Side-chain changes in a minibinder for an AfsR/SARP regulator

An arginine projecting from a helix marked the binding site on the target, an AfsR/SARP family transcriptional regulator from Streptomyces. The binder was a 74-residue miniprotein. All structures and binding effects described here were computed, not measured.

Target: MSSDGRKLELVHCTQESLTLGHGVRVDASTLARTALDIVRGRGPFHADPLLLGVLDRGDLLPDWDDNWVVLEREWLRRLRLQALDILAERLARHNMPALALEAALASIRIEPLREYPHRAAVSAHLAEGNMIEALRHYEAFRQLLRTELGAEPSPWFTRKIPVKRRWRPRR

Starting binder: MREYVRLTLKGTEKLPDSDKEELSKLIHLIATIKQDENTFIAPKRYKEEVEEKAKKLGAEVIETGSYTVYPVRR

The two are predicted to dock like this:
């Protein structure tokens, strides 16, 4: 498995291991480096599915018992959010809305109440022509915000999604 | 359990455009939702950082609300 040079010597790094994300652990140093490179604009990282796989790991080394990971958790969380926002925007600009949606959803799993990734998800659905999914996403987010914070999403959503669209839920 | 605060910016109208942009970039990253031009809700852990950035630029931040969110329901 790939990792930084601390605990996992290899970099046994098949790129496919990082791309497949689900069965692969990513250590905190690899995640931090990847996210910093994205935030600082270093390297050719746009549109690379491997970067998304690294950033989408919600469980930061669940079997790792090194306490330094706990101490860095909040810093790393914020860095991931920054990197995911930038990656989602790049993927959308490069006409890759399905991957932009995955980046947005990864960000939402980290902070469900944060509006910006929901904008990215709705935009991605619209770019794919999935008007029903865009509306469903917006309404789920709106309900969540009302329940948790007593707040409404910004007007951005109603400007992007036709609110007069006639959907027939009873049929 | 997650804690959120509502923060209101004061004194931003007189800032140079570059300073306004610097504040805006930070708020875009950390805000949960913006309620209007100068008011936003964000996780409480970011409050001190926003206050420090605003003070450095010559603006102020006032906490105008607080919220506790319990993600586990049933």
């Amino acid at each position: 498995m790939s990792s930084d040079g601390r605990k996992l010597e290899l970099v046994h790094c098949t790129q496919e291991s990082l791309t497949l994300g689900h069965g692969v652990r990513v250590d905190a140093s690899t995640l931090a480096r990847t996210a910093l490179d994205i935030v600082r604009g270093r390297g050719p990282f746009h549109a690379d599915p491997l970067l998304l796989g690294v950033l989408d790991r919600g469980d930061l080394l669940p079997d790792w018992d090194d306490n330094w990971v706990v101490l860095e958790r909040e810093w790393l969380r914020r860095l991931r959010l920054q990197a995911l926002d930038i990656l989602a925007e790049r993927l959308a600009r490069h006409n890759m809305p399905a991957l932009a949606l995955e980046a947005a959803l990864a960000s939402i799993r980290i902070e469900p109440l944060r509006e910006y990734p929901h904008r990215a998800a709705v935009s991605a659905h619209l770019a794919e022509g999935n008007m029903i999914e865009a509306l469903r996403h917006y309404e789920a987010f709106r309900q969540l915000l009302r329940t948790e914070l007593g707040a409404e999403p910004s007007p951005w959503f109603t400007r992007k999604i036709p609110v007069k669209r006639r959907w027939r839920p009873r049929r | 359990m997650r804690e959120y605060v509502r923060l209101t910016l004061k004194g931003t109208e007189k800032l140079p455009d570059s300073d306004k942009e610097e504040l805006s970039k930070l708020i875009h990253l950390i805000a949960t939702i913006k309620q209007d031009e100068n008011t936003f809700i964000a996780p409480k852990r970011y409050k001190e950082e926003v206050e420090e950035k605003a003070k450095k630029l010559g603006a102020e931040v006032i906490e105008t609300g607080s919220y506790t969110v319990y993600p586990v329901r049933r």

That arginine, target Arg78, lay among the charged Glu74, Arg77 and Glu111, with Leu113 and Leu149 offering nonpolar surface. Each step altered the reference, the best design so far, and only improvements were carried forward.

Step 1, E49D, shortened binder Glu49, which formed a salt bridge from the second helix to target Arg78. The substitution was predicted to be harmful. No reliable binding arrangement emerged, perhaps because aspartate kept the charge but lacked the reach.

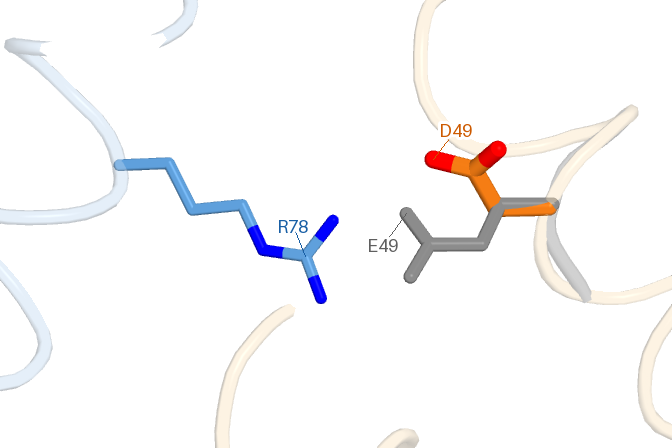
E49D, overlaid on the earlier design's pose beside target Arg78, with the old side chain gray, the new one orange and target residues blue. Only one of the repeated predictions is pictured each time, with dashes for its possible hydrogen bonds; a bond that most other predictions lack is treated as absent in the text.

Step 2 was R2A/Y4L/E49D. On the binder's first strand, Arg2 paired with target Glu111 near Arg77, and Tyr4 lay against Leu113 and Leu149. The set was predicted to be harmful and left the pose uncertain. E49D alone had done likewise, so the other substitutions could not be judged.

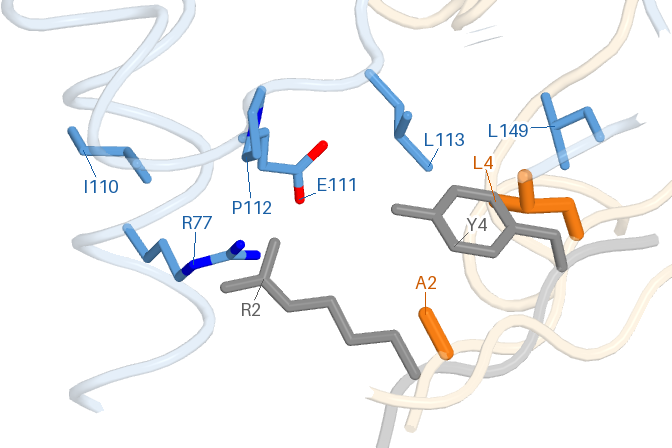
Y4L and R2A with target Arg77, Glu111, Leu113 and Leu149.

Step 3, H28F/T32N/E49V, replaced binder Glu49 along with His28, which touched target Tyr116, and Thr32, which met Leu113 and Arg114 and hydrogen-bonded to Glu115 through both backbones. The prediction was harmful, with no dependable complex. Valine could not pair with Arg78, one possible cause among several.

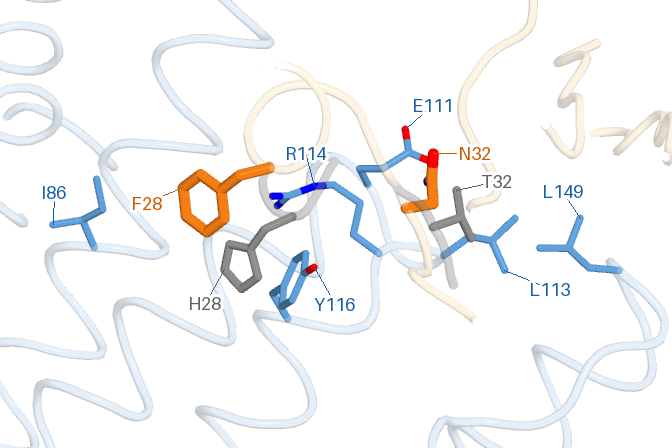
T32N and H28F with target Leu113, Arg114 and Tyr116.

Step 4, I33V, trimmed a second-strand binder residue resting on target Leu145 and Pro153. This was predicted to be harmless, ranking about level, and the reference stayed. Valine kept Leu145 but lost Pro153, while binder His28 gained a hydrogen bond to Tyr116. A smaller nonpolar group apparently sufficed.

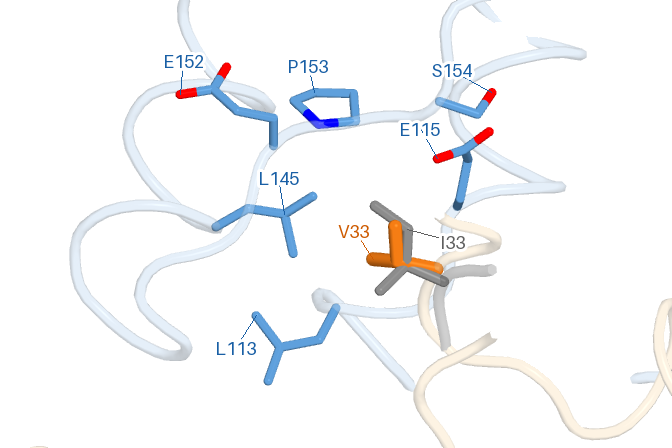
I33V with target Leu145 and Pro153.

Step 5, I33K, put a charge against the same target residues. Lysine was predicted to be harmful. The model found no convincing pose, consistent with the cost of burying an amine on nonpolar surface.

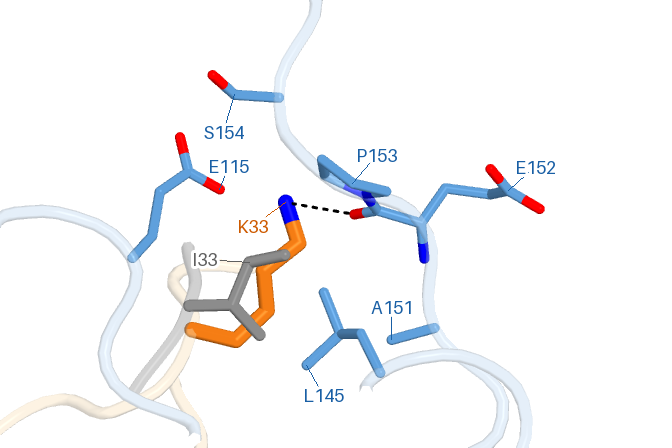
I33K with target Leu145, Glu152 and Pro153.

Step 6, Y46F, removed the hydroxyl from binder Tyr46, which leaned on target Arg78 from the second helix. A harmful effect was predicted, and the placement became uncertain. The ring remained, so the hydroxyl seemed to matter, though the starting contacts did not show why.

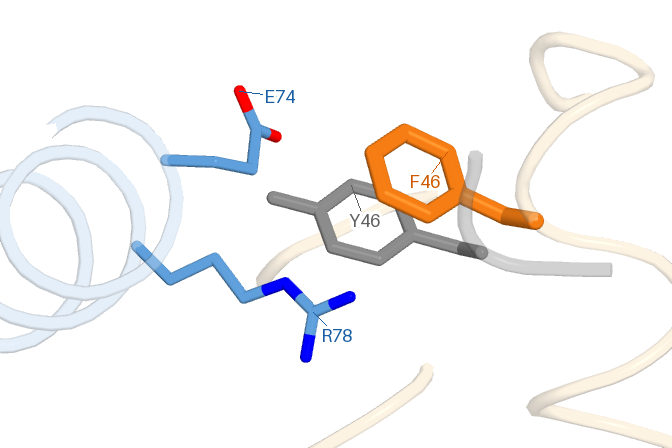
Y46F with target Glu74 and Arg78.

Step 7, P71I, changed a binder loop proline with no consistent target partner. It was predicted to be helpful and became the reference. Isoleucine had no consistent partner either, leaving the gain unexplained by contacts.

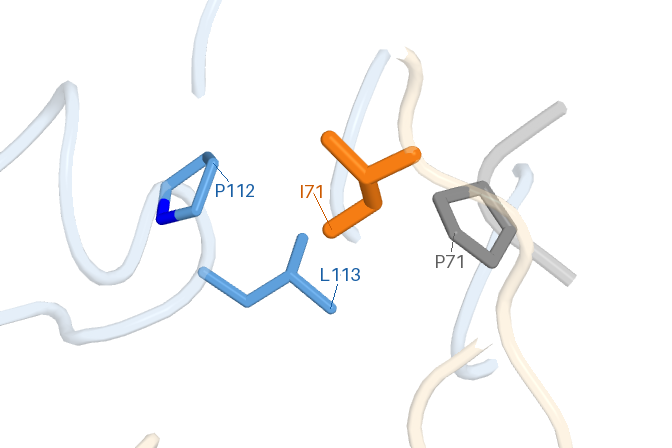
P71I with target Pro112 and Leu113.

Step 8, Y67M, replaced a fourth-strand binder tyrosine lying on target Leu149. The change was predicted to be very harmful. No trustworthy pose remained, suggesting that a flexible chain could not stand in for the broad ring.

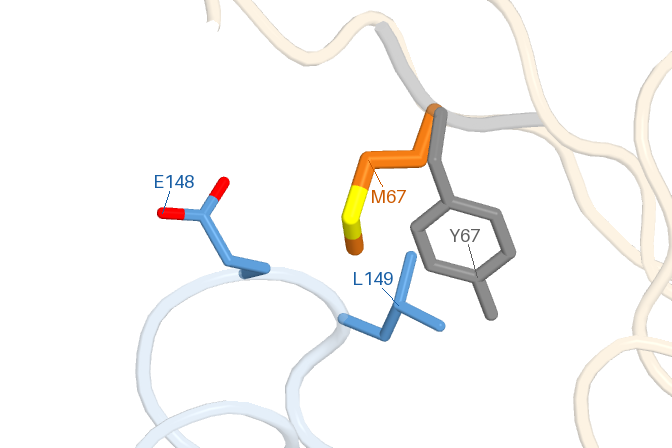
Y67M with target Glu148 and Leu149.

Step 9 was I30L/T32S/V69T. Binder Ile30 grazed target Arg78, Thr32 met Leu113 and the Glu115 backbone, and Val69 touched Glu148. Predicted to be helpful, the set was carried forward. Leu30 packed against Arg78, Ser32 preserved the contacts of threonine, and Thr69 added a hydrogen bond to Glu148, which binder Ile71 now also reached. A hydroxyl plausibly suited that carboxylate, but no substitution was isolated.

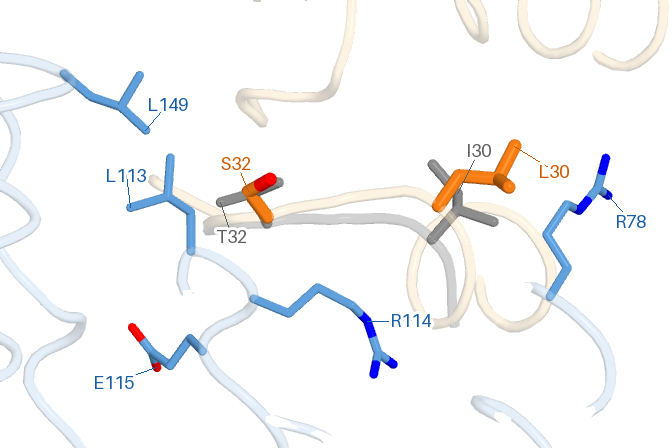
T32S and I30L with target Arg78, Leu113 and Glu115.

Step 10 was R45K/E49L/Y70W. Binder Arg45 bridged target Glu74 and Glu111, Glu49 paired with Arg78, and Tyr70 brushed Glu148. The combination was predicted to be strongly harmful and gave no reliable complex. Leucine removed a charge, and lysine may have spanned two carboxylates less well than arginine.

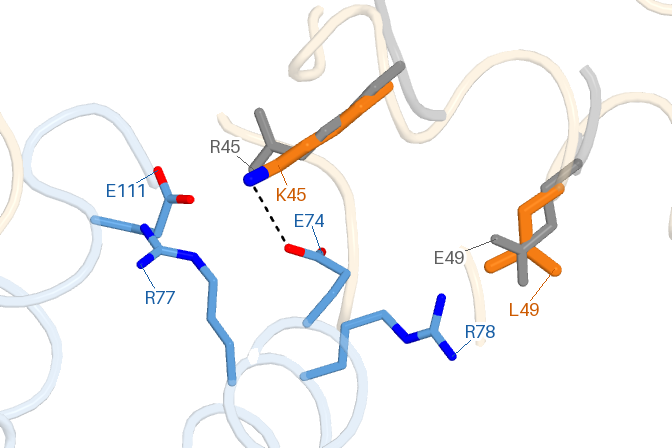
R45K and E49L with target Glu74, Arg77, Arg78 and Glu111.

Step 11, L29Q/I41V/E49D, altered binder Leu29 against target Gln82, Ile41 against Leu149, and Glu49 opposite Arg78. The predicted effect was very harmful, with the pose unresolved. Poorer nonpolar packing may have compounded the effect of E49D.

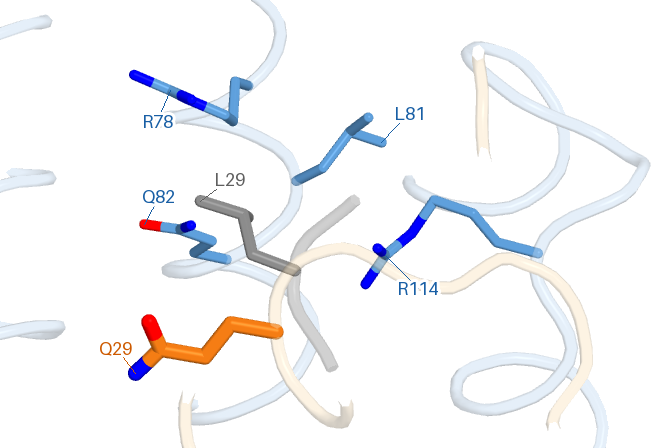
L29Q with target Arg78, Gln82 and Arg114.

Step 12, H28D, placed an acid in the binder's first helix, where histidine touched target Tyr116. It was predicted to be harmful. Asp28 still met Tyr116 and made a backbone hydrogen bond to Arg114, but the binder shifted, separating its Tyr67 from Leu149 and its Ile71 from Leu113. Those losses may have outweighed the new hydrogen bonds.

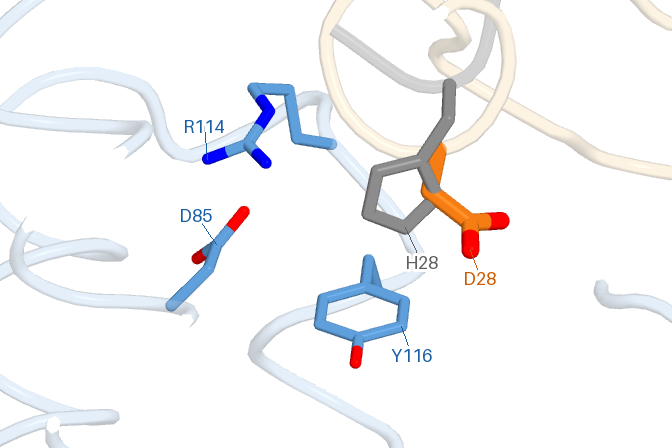
H28D with target Asp85, Arg114 and Tyr116.

Step 13, L30I, restored the binder's original isoleucine where leucine contacted target Arg78. The reversal was predicted to be helpful and was kept. Ile30 retained that contact, binder Leu29 gained a backbone hydrogen bond to Arg114, and binder Arg73 moved away from the like-charged Arg77. By inference, step 9 owed its gain to T32S, V69T or both.

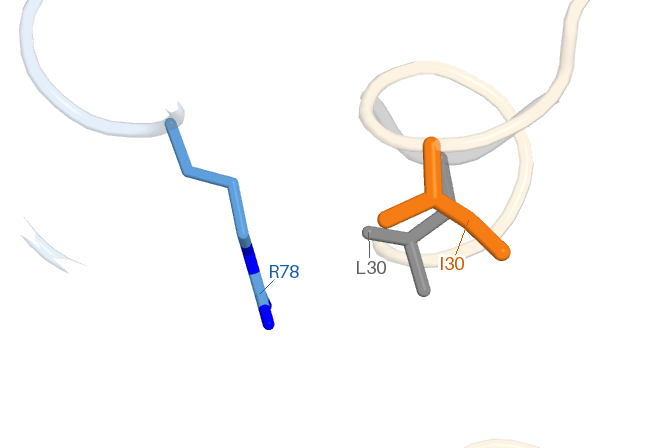
L30I with target Arg78.

Step 14, R45A/E49Y/I71L, replaced both salt-bridging residues of the binder's second helix and Ile71, which now touched target Leu113, Leu144 and Glu148. The result was predicted to be severely harmful. Leu71 kept those partners and added Pro112, but Ala45 merely touched Glu74 and Tyr49 scarcely reached Arg78. The missing salt bridges were the likeliest cause.

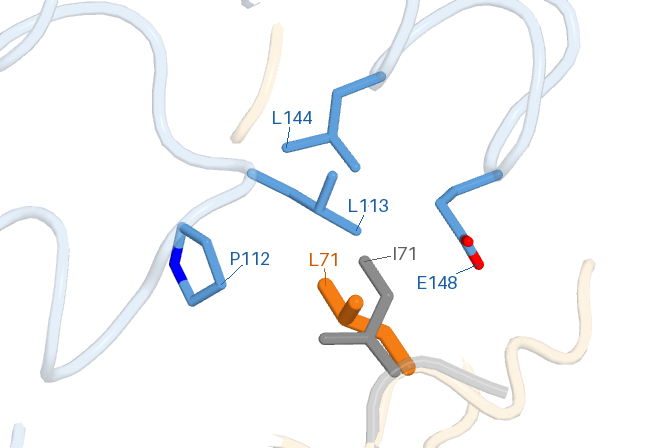
I71L with target Pro112, Leu113, Leu144 and Glu148.

Step 15 was L26Q/S32R/Y67N. Binder Leu26 skimmed target Arg78, Ser32 met Leu113 and the Glu115 backbone, and Tyr67 covered Leu149. Together they were predicted to be very harmful, and no credible pose was found. Losing the ring again could account for this, although arginine may also have crowded the backbone pairing.

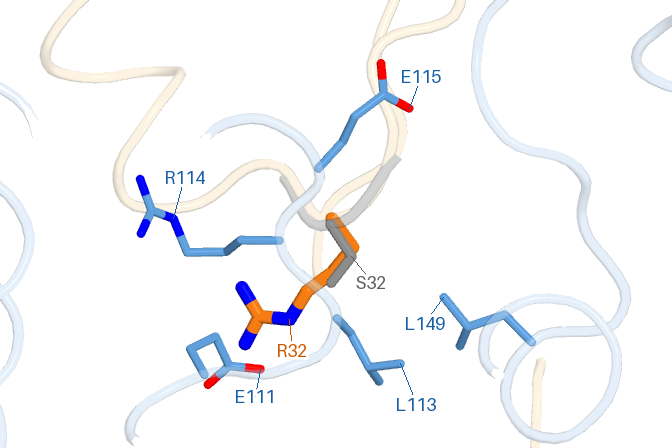
S32R with target Leu113, Arg114 and Glu115.

Step 16 repeated H28D opposite target Tyr116, now with isoleucine at binder position 30. It was again predicted to be harmful. Asp28 held no lasting contact, and Ile30 lost Arg78. Both backgrounds suggested that histidine seated this helix better than aspartate did.

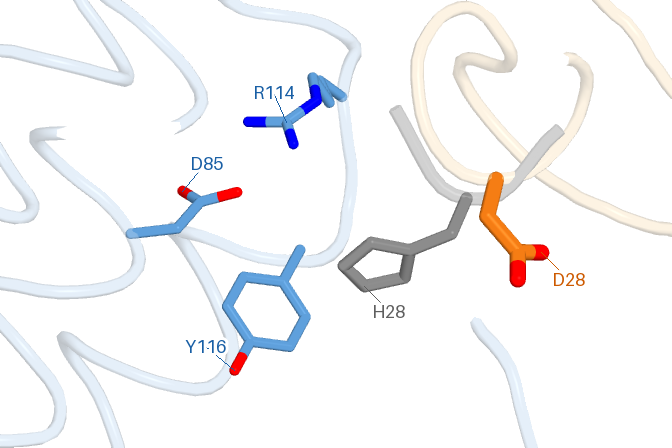
H28D in the Ile30 binder, with target Asp85, Arg114 and Tyr116.

Step 17 was R2M/Y4H/Y70S. Binder Arg2 paired with target Glu111 near Arg77, Tyr4 covered Leu113 and Leu149, and Tyr70 hardly touched Glu148. The set was predicted to be helpful and became the reference. Met2 made no regular contact, His4 kept both leucines, and Ser70 hydrogen-bonded to Glu148 through side chain and backbone. Binder Ile71 gained Pro112, and binder Arg73 paired with Glu74, albeit near Arg77. The new polar bonds and relief of repulsion at position 2 may both have contributed.

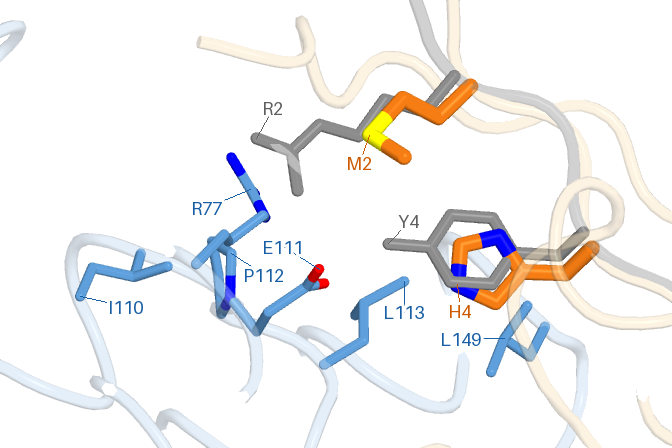
Y4H and R2M with target Arg77, Glu111, Leu113 and Leu149.

That design, R2M/Y4H/T32S/V69T/Y70S/P71I relative to the start, was the best overall. It was predicted to bind far better than the starting binder, with a confidently modelled interface.

Final binder: MMEHVRLTLKGTEKLPDSDKEELSKLIHLIASIKQDENTFIAPKRYKEEVEEKAKKLGAEVIETGSYTTSIVRR

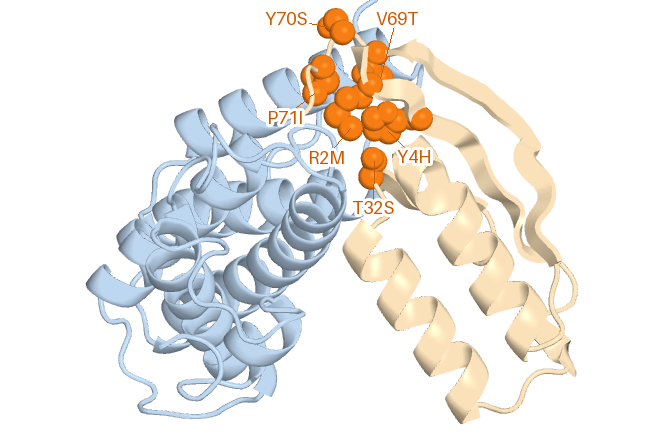
The final complex, with the target pale blue, the binder pale orange and side chains differing from the start as orange spheres.

The predictions favored a binder whose second helix complemented the target's charges: Glu49 for Arg78, Arg45 for Glu74 and Glu111, and Tyr46, which in the final model lay on Arg78 and hydrogen-bonded to Glu74. Every variant replacing Glu49 fared worse, although only aspartate was tested alone. Target Leu113 and Leu149 were best covered by rings and branched side chains, namely binder His4, Ile41, Tyr67 and Ile71.

Elsewhere, the models favored binder His28 against Tyr116, Ile30 over leucine, a small residue at 32 for backbone pairing with Glu115, and isoleucine or valine at 33. Small hydroxyl-bearing residues at 69 and 70 appeared to suit target Glu148, though both arrived with other substitutions. The changes to avoid were aspartate at 28 or 49, lysine at 33, and loss of either the Tyr46 hydroxyl or the Tyr67 ring.